Engineer: A lone tryptophan sits in a loop at our site on the excisionase from transposon Tn916 of Streptococcus agalactiae.

The target is MKQTDIPIWERYTLTIEEASKYFRIGENKLRRLAEENKNANWLIMNGNRIQIKRKQFEKIIDTLDAI

The starting antibody Fv is VH: EVQLVQSGAEVKKPGASVKVSCKASGYTFTNDIDHWVRQAPGQGLEWIGGILAEYSFRKYRQKFQGRVTMTADTSTSTVYMELSSLRSEDTAVYYCARSPYRSGGRYSNYGLNVWGQGTLVTVSS VL: DVQVTQSPSSLSASVGDRVTITCRSSQSNSYGNGKKRTSWYLHKPGKAPQLLIYEVSKRYSGVPDRFSGSGSGTDFTLTISSLQPEDFATYYCMQVPQGGRTFGQGTKVEIK

The predicted pose of the binder on its target:
């Protein structure tokens, strides 16, 4: 059953699937960007999972015209 | 006015790595992207990738993914490109170049308006 | 990957000639507006490339008005209205597919 969750736009970190929905960027593209940017401060490893720091990536998207 | 000054020529053996530097003068870091472009003998210009140093964001041409790493040192206004597992076809002149980006508005200029002088990297047996 | 093809690969021309170079991408710009992200460069041996045209048709600072750009969709053109001796060089277009950059293979403009 569903439990109450923090809305995606309020979460500190996003999984690749969540970030794909929130930013409207394909999952494969996000995985490739994560591989290109290992150890960048907008990424975090949660166990074996790569997660995106939502606010940091928002700043990157705000700067870029295309991804 | 920004000037880009690159490190000197390098001679490498296959399988080695090379790290080329590109030092900017003039402006401090802004929303500009630093790009790397190469030209092998008898070939055209080939984009390798770029780094937005302010936000630690990199994008590489797929051909180079896994072999290239771009980094920046903001305290010295220097960006670096490291290319590993060198092959003879990596022999080329490597240029750094800059394009302006801005946040918060329409950003329409994707031209590479400032270029470094080039760095010859020779990979030979 | 998006492929960018210039035509012709080379040409011979005389001073005063009108020169037209075309640049075609394998895809229309489906991820933005590729019309505004085409740029053109001049490259001479031993020198760094120089930006001529950005945003399809805007001349970069200091570029003579004999250089003009046009195009839309997948097809773009650089025109030199009256070729000068300093214009013998190799010309490249560049596209910005999905936030990356792709150069055409180049067009060498040689003296006839």
């Amino acid at each position: 059953m569903k439990q109450t969750d923090i809305p995606i736009w309020e979460r500190y970190t996003l999984t690749i699937e969540e970030a794909s929905k929130y930013f409207r960027i394909g999952e494969n593209k996000l995985r490739r960007l994560a591989e290109e940017n290992k150890n960048a401060n907008w990424l975090i490893m949660n166990g074996n999972r790569i997660q995106i720091k939502r606010k940091q990536f928002e700043k990157i998207i705000d700067t870029l015209d295309a991804i | 006015e920004v000037q880009l000054v690159q490190s000197g020529a390098e001679v490498k053996k296959p399988g080695a790595s090379v790290k080329v530097s590109c030092k900017a003068s003039g402006y401090t870091f802004t929303n500009d992207i630093d790009h790397w472009v190469r030209q092998a003998p008898g070939q055209g210009l080939e984009w390798i990738g770029g780094i937005l140093a302010e936000y630690s964001f990199r994008k590489y041409r797929q051909k180079f993914q896994g072999r290239v790493t771009m980094t920046a040192d903001t305290s010295t206004s220097t960006v670096y490109m490291e290319l590993s597992s060198l092959r003879s076809e990596d022999t080329a002149v490597y240029y750094c170049a800059r394009s302006p980006y801005r946040s918060g508005g329409r950003y329409s200029n994707y031209g590479l308006n400032v270029w470094g002088q080039g760095t010859l990297v020779t990979v030979s047996s | 990957d998006v492929q960018v093809t210039q035509s012709p690969s080379s040409l011979s021309a005389s001073v005063g000639d009108r020169v037209t170079i075309t640049c075609r991408s394998s895809q229309s710009n489906s991820y933005g507006n590729g019309k505004k992200r085409t740029s053109w460069y001049l490259h001479k041996p031993g020198k760094a490339p120089q930006l001529l045209i950005y945003e399809v048709s805007k001349r970069y600072s200091g570029v003579p008005d004999r250089f003009s750009g046009s195009g839309s969709g997948t097809d773009f053109t650089l025109t030199i209205s009256s070729l000068q001796p300093e214009d013998f060089a190799t010309y490249y277009c560049m596209q910005v597919p999905q936030g990356g950059r792709t150069f055409g293979q180049g067009t060498k403009v040689e003296i006839k």

Analyst: All structures and outcomes here are predictions, with no measurements behind them. Numbering is sequential along each chain, and binder residues are marked VH or VL. That tryptophan, target Trp42, joins Leu33, Ile60, Leu64 and Ile67 in a hydrophobic patch around VH Phe57 of CDR-H2.

Engineer: Up, down or flat: where does binding go with isoleucine in place of VH Phe57, tyrosine in place of VH Arg58 and leucine in place of VH Ser103?

Analyst: Down, by prediction. VH Arg58 originally makes a backbone hydrogen bond to target Asn37, while VH Ser103 has no stable partner. The variant cannot be placed reliably, so losing the phenylalanine ring is only a suspected cause.

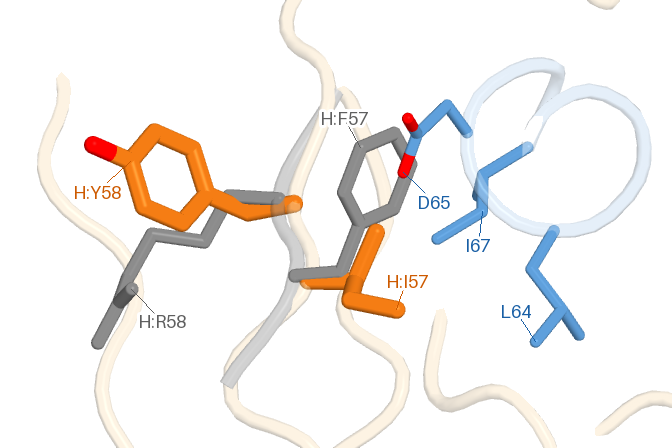
Isoleucine and tyrosine (orange) replace VH Phe57 and Arg58 (gray, overlaid on the new pose), with target Leu64, Asp65 and Ile67 in blue. Dashes in these pictures mark polar contacts in a single prediction; a bond that most other predictions lack is treated as absent in the text.

Engineer: Would binding suffer with leucine in place of VH Phe57, isoleucine in place of VH Arg58 and aspartate in place of VL Gln98?

Analyst: Yes, a large loss is predicted, with no dependable pose. VL Gln98 only grazes target Ala66 and Ile67 beforehand, so suspicion falls more on CDR-H2.

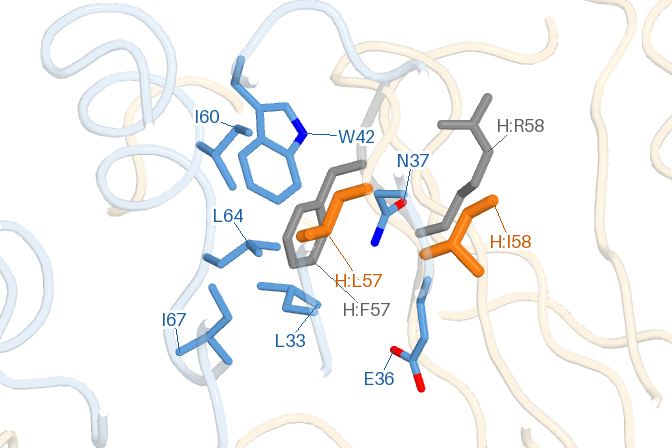
Leucine and isoleucine replace VH Phe57 and Arg58, shown with target Leu33, Asn37 and Trp42.

Engineer: Is the binder weaker with glutamate in place of VH Tyr55, arginine in place of VH Ser103, proline in place of VH Asn109 and serine in place of VL Tyr31?

Analyst: Not weaker, just about equivalent in the model. VH Glu55 keeps target Ile60 but loses target Lys59. Of the three previously idle positions, VH Arg103 forms a salt bridge with target Asp62, VH Pro109 brushes target Asp65, and VL Ser31 stays free. VL Arg37 loses its bridge to target Asp65, so gains and losses may cancel.

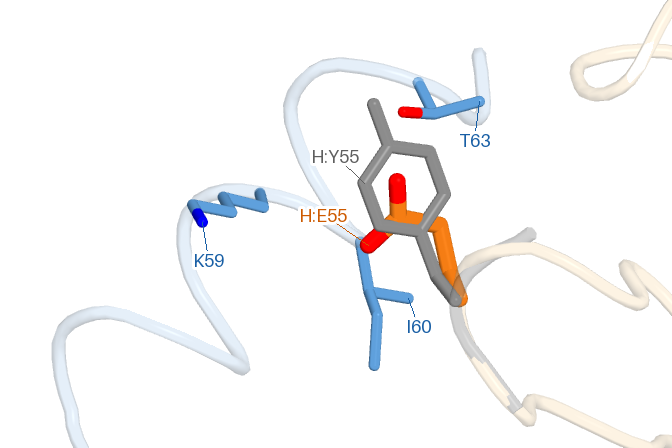
Glutamate replaces VH Tyr55, shown with target Lys59, Ile60 and Thr63.

Engineer: Up, down or flat for tyrosine in place of VL Gly99?

Analyst: Slightly up, as predicted binding goes, making this the running best. The CDR-L3 glycine hardly reaches target Ala66 and Ile67, whereas tyrosine lies against target Lys29 and Arg32. A ring suits those long, positive side chains, perhaps outweighing the loss of the VL Arg37 salt bridge.

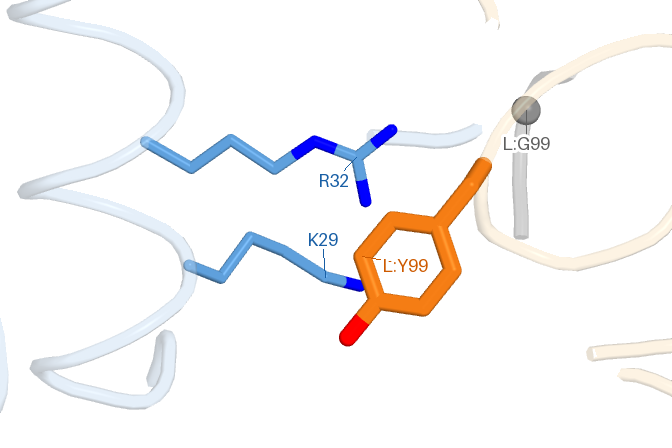
Tyrosine replaces VL Gly99, shown with target Lys29 and Arg32 and the old binder overlaid on the new pose.

Engineer: Would histidine in place of VH Arg106 hurt binding?

Analyst: No, it is expected to hold steady. This CDR-H3 arginine only skims target Ile61, Leu64 and Asp65, and histidine makes no lasting contact, so little seems at stake.

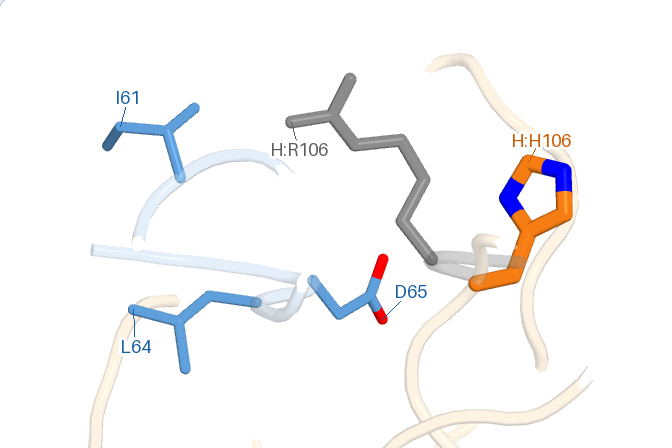
Histidine replaces VH Arg106, shown with target Ile61, Leu64 and Asp65.

Engineer: Does leucine in place of VH Phe57, on its own, make a weaker binder?

Analyst: Yes, weaker by prediction, and the pose becomes uncertain. Leucine is hydrophobic too, so the patch around target Trp42 probably needs the size and flat face of the ring.

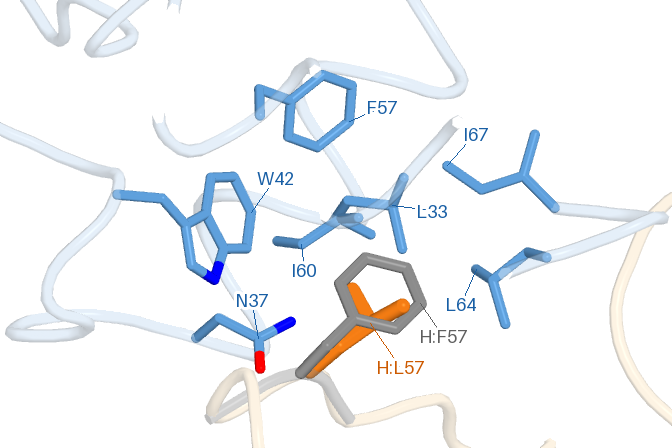
Leucine replaces VH Phe57, shown with target Leu33, Trp42, Ile60 and Leu64.

Engineer: Which way does binding move with tryptophan in place of VH Tyr55, phenylalanine in place of VH Lys59 and leucine in place of VH Arg102?

Analyst: The prediction is flat. Tryptophan retains target Lys59 and Ile60 but drops Thr63. VH Phe59 trades a hydrogen bond to the target Ile67 backbone for contact with target Leu64, and VH position 102 stays unengaged. The added hydrophobic bulk seems merely to exchange contacts.

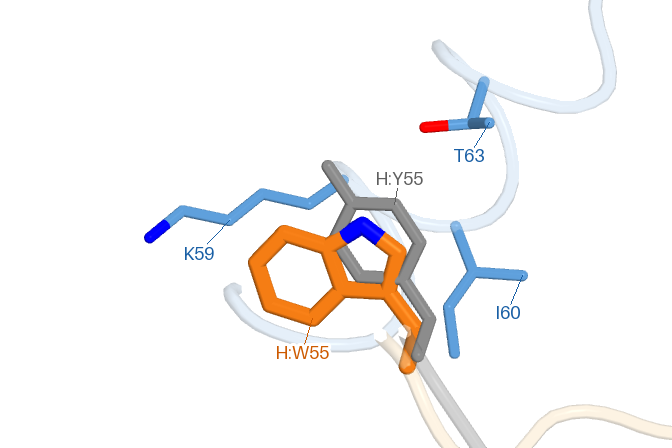
Tryptophan replaces VH Tyr55, shown with target Lys59, Ile60 and Thr63.

Engineer: Would binding suffer with valine in place of VH Arg106?

Analyst: No, computed binding stays about level. Like histidine, valine gives up the arginine's marginal contacts, suggesting they contribute little.

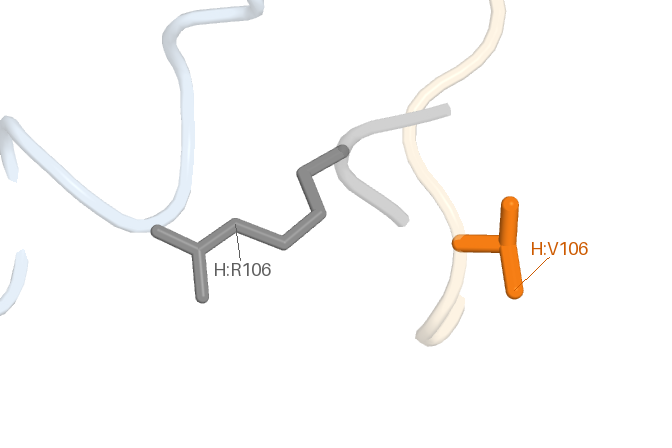
Valine replaces VH Arg106, with the old binder overlaid on the new pose and no target residue close enough to draw.

Engineer: Is it weaker with arginine in place of VH Tyr55, threonine in place of VH Ser56, leucine in place of VH Phe57 and arginine in place of VH Tyr107?

Analyst: Yes, far weaker in the model, with no trustworthy pose. Three consecutive residues contacting the patch change together, while VH Tyr107 has only a glancing contact with target Asp65 to lose. The leucine hurts alone, and the others may add to the damage.

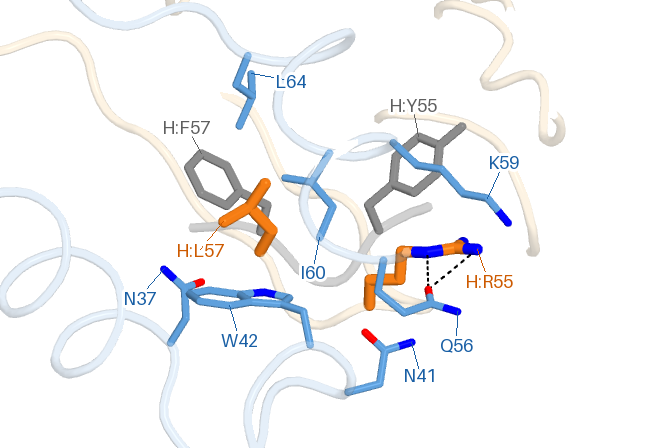
Leucine and arginine replace VH Phe57 and Tyr55, shown with target Trp42, Lys59 and Ile60.

Engineer: Up, down or flat for just threonine in place of VH Ser56?

Analyst: Flat, by prediction. The backbone hydrogen bond to target Trp42 survives, and threonine adds contact with target Ala40. VH Arg58 loses one hydrogen bond to target Asn37, possibly offsetting that.

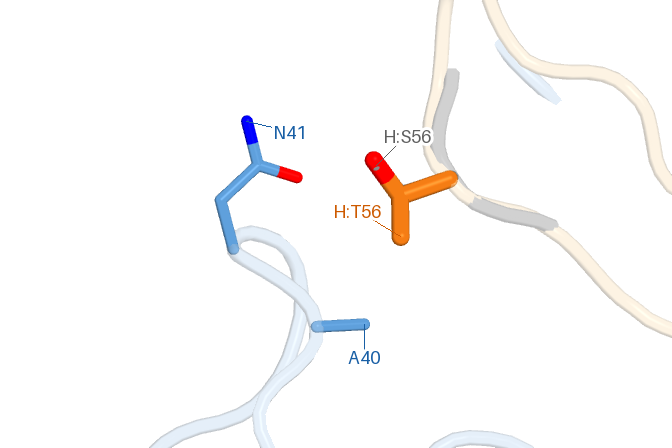
Threonine replaces VH Ser56, shown with target Ala40 and Asn41.

Engineer: Would binding suffer with valine in place of VH Leu52, isoleucine in place of VH Arg58 and glutamate in place of VH Asn113?

Analyst: Yes, it is predicted to fall. In the running best, the leucine rests on target Thr63, the arginine engages target Asn37, and the asparagine has no regular partner. Without a reliable new pose, the contacts cannot identify the cause.

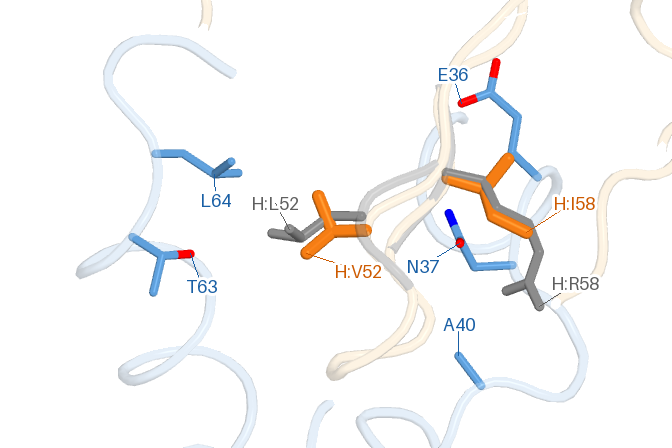
Isoleucine and valine replace VH Arg58 and Leu52, shown with target Glu36, Asn37 and Thr63.

Engineer: Does asparagine in place of VH Leu52 weaken it?

Analyst: Yes, modelled binding is weaker. The polar amide scarcely meets target Thr63, where leucine packs, and VH Tyr55 loses target Lys59 and Ile60. Leucine may help seat CDR-H2 against that helix.

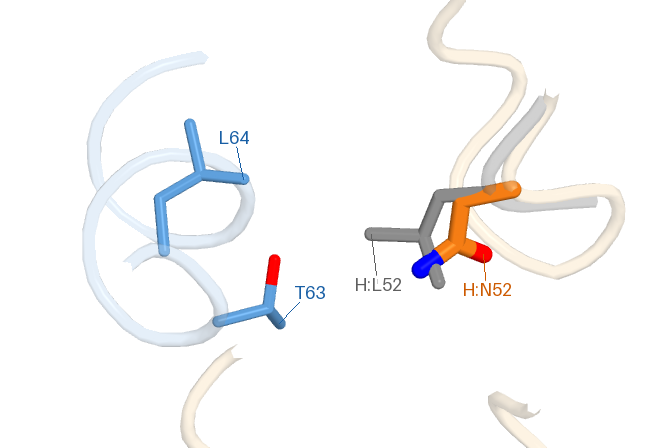
Asparagine replaces VH Leu52, shown with target Thr63 and Leu64.

Engineer: Where does binding go with glutamate in place of VH Tyr55, threonine in place of VH Ser56, and aspartate in place of both VH Arg102 and VL Tyr31?

Analyst: Down, in the prediction, and the pose is unresolved. Both lost tyrosines contact the target in the running best, VL Tyr31 now at target Ala66, while the arginine is unengaged. Threonine is tolerated alone, so lost packing or added negative charge is the likelier cause.

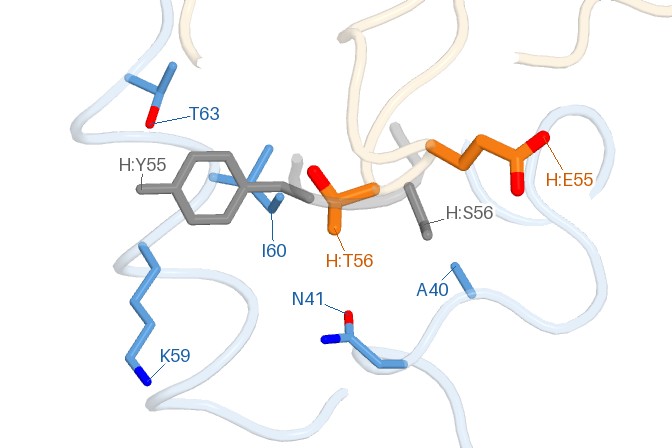
Threonine and glutamate replace VH Ser56 and Tyr55, shown with target Ala40, Lys59 and Ile60.

Engineer: Would binding suffer with leucine in place of VH Tyr55?

Analyst: No, it is predicted to improve, and this becomes the running best. Leucine keeps target Ile60 and Thr63 while releasing target Lys59. VH Tyr101 also reaches target Thr63, and VL Arg37 regains its salt bridge. A compact hydrophobic side chain may fit this helix better than a ring.

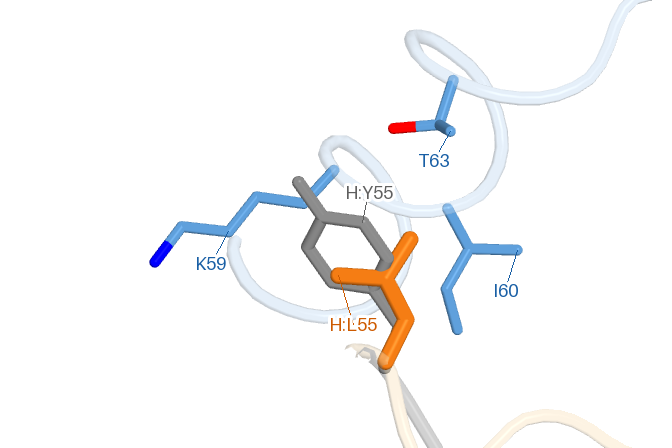
Leucine replaces VH Tyr55, shown with target Lys59, Ile60 and Thr63.

Engineer: Is it weaker with lysine in place of VH Asn31, glutamine in place of VH Ser56, isoleucine in place of VH Arg58 and aspartate in place of VL Gln98?

Analyst: Slightly stronger, in fact, by prediction, so all four mutations carry forward. Glutamine keeps the backbone bond to target Trp42, adds packing against target Ala40 and Asn41, and hydrogen-bonds to the latter's backbone. Isoleucine preserves the backbone bond to target Asn37, aspartate settles against target Ile67, and lysine finds no steady partner. No single mutation can take the credit.

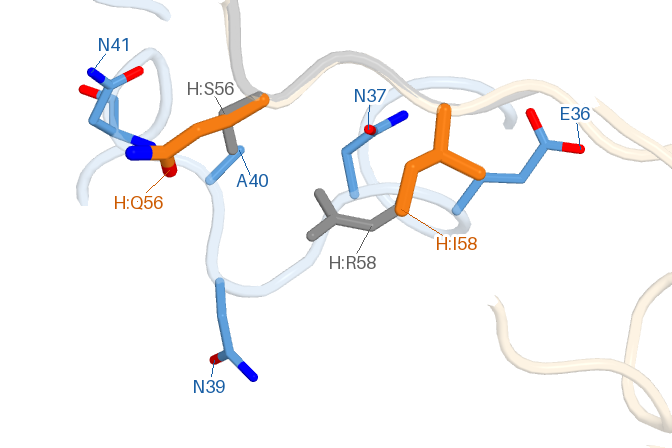
Glutamine and isoleucine replace VH Ser56 and Arg58, shown with target Asn37, Ala40 and Asn41.

Engineer: Up, down or flat for valine in place of VH Gln56?

Analyst: Down, as computed. Valine retains target Ala40 and Trp42 but loses both contacts with target Asn41, and VH Tyr110 lets go of target Asp65. Glutamine's reach and amide probably matter here.

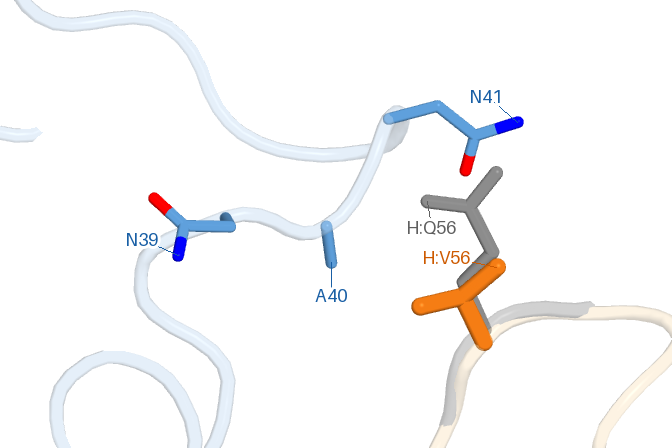
Valine replaces VH Gln56, shown with target Asn39, Ala40 and Asn41.

Engineer: Would binding suffer with leucine in place of VH Pro100, arginine in place of VH Tyr107 and proline in place of VH Ser108?

Analyst: No, predicted binding improves, and all three are kept. Their own contacts do not explain it: arginine, like the tyrosine, only brushes target Asp65, and the other positions remain unengaged. Moving a proline may reshape CDR-H3. Elsewhere, VH Lys31 and Leu52 gain contact with target Thr63 as VH Leu55 loses it.

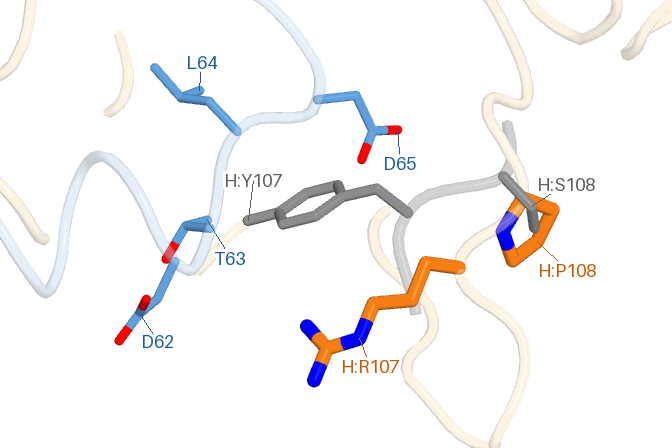
Arginine and proline replace VH Tyr107 and Ser108, shown with target Asp62, Thr63, Leu64 and Asp65.

Engineer: Which design is best overall?

Analyst: That variant, predicted to bind far better than the start, with moderate confidence in its interface. It carries VH Lys31, Leu55, Gln56, Ile58, Leu100, Arg107 and Pro108, plus VL Asp98 and Tyr99. That tyrosine now lies against target Leu64 and Ile67.

Its sequence is VH: EVQLVQSGAEVKKPGASVKVSCKASGYTFTKDIDHWVRQAPGQGLEWIGGILAELQFIKYRQKFQGRVTMTADTSTSTVYMELSSLRSEDTAVYYCARSLYRSGGRRPNYGLNVWGQGTLVTVSS VL: DVQVTQSPSSLSASVGDRVTITCRSSQSNSYGNGKKRTSWYLHKPGKAPQLLIYEVSKRYSGVPDRFSGSGSGTDFTLTISSLQPEDFATYYCMQVPDYGRTFGQGTKVEIK

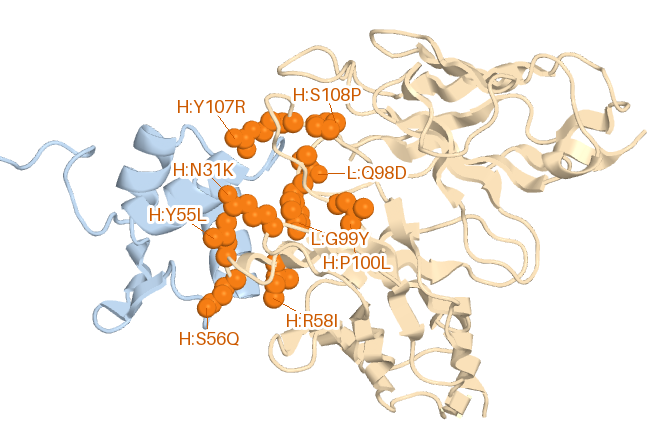
The final complex shows the target in pale blue and the binder in pale orange, with mutated side chains as orange spheres.

Engineer: What does this target want from a binder?

Analyst: The predictions favor an interface carried by CDR-H2: phenylalanine at VH 57 in the hydrophobic patch, leucines at VH 52 and 55 against the helix bearing target Ile60 and Thr63, and glutamine at VH 56 reaching target Asn41. VH 58 bonds through its backbone and need not be arginine. Tyrosine at VL 99 helps slightly, and CDR-H3 changes may help indirectly. The predictions argue against swapping the VH 57 ring for an aliphatic side chain, putting asparagine at VH 52, or shortening VH Gln56 to valine.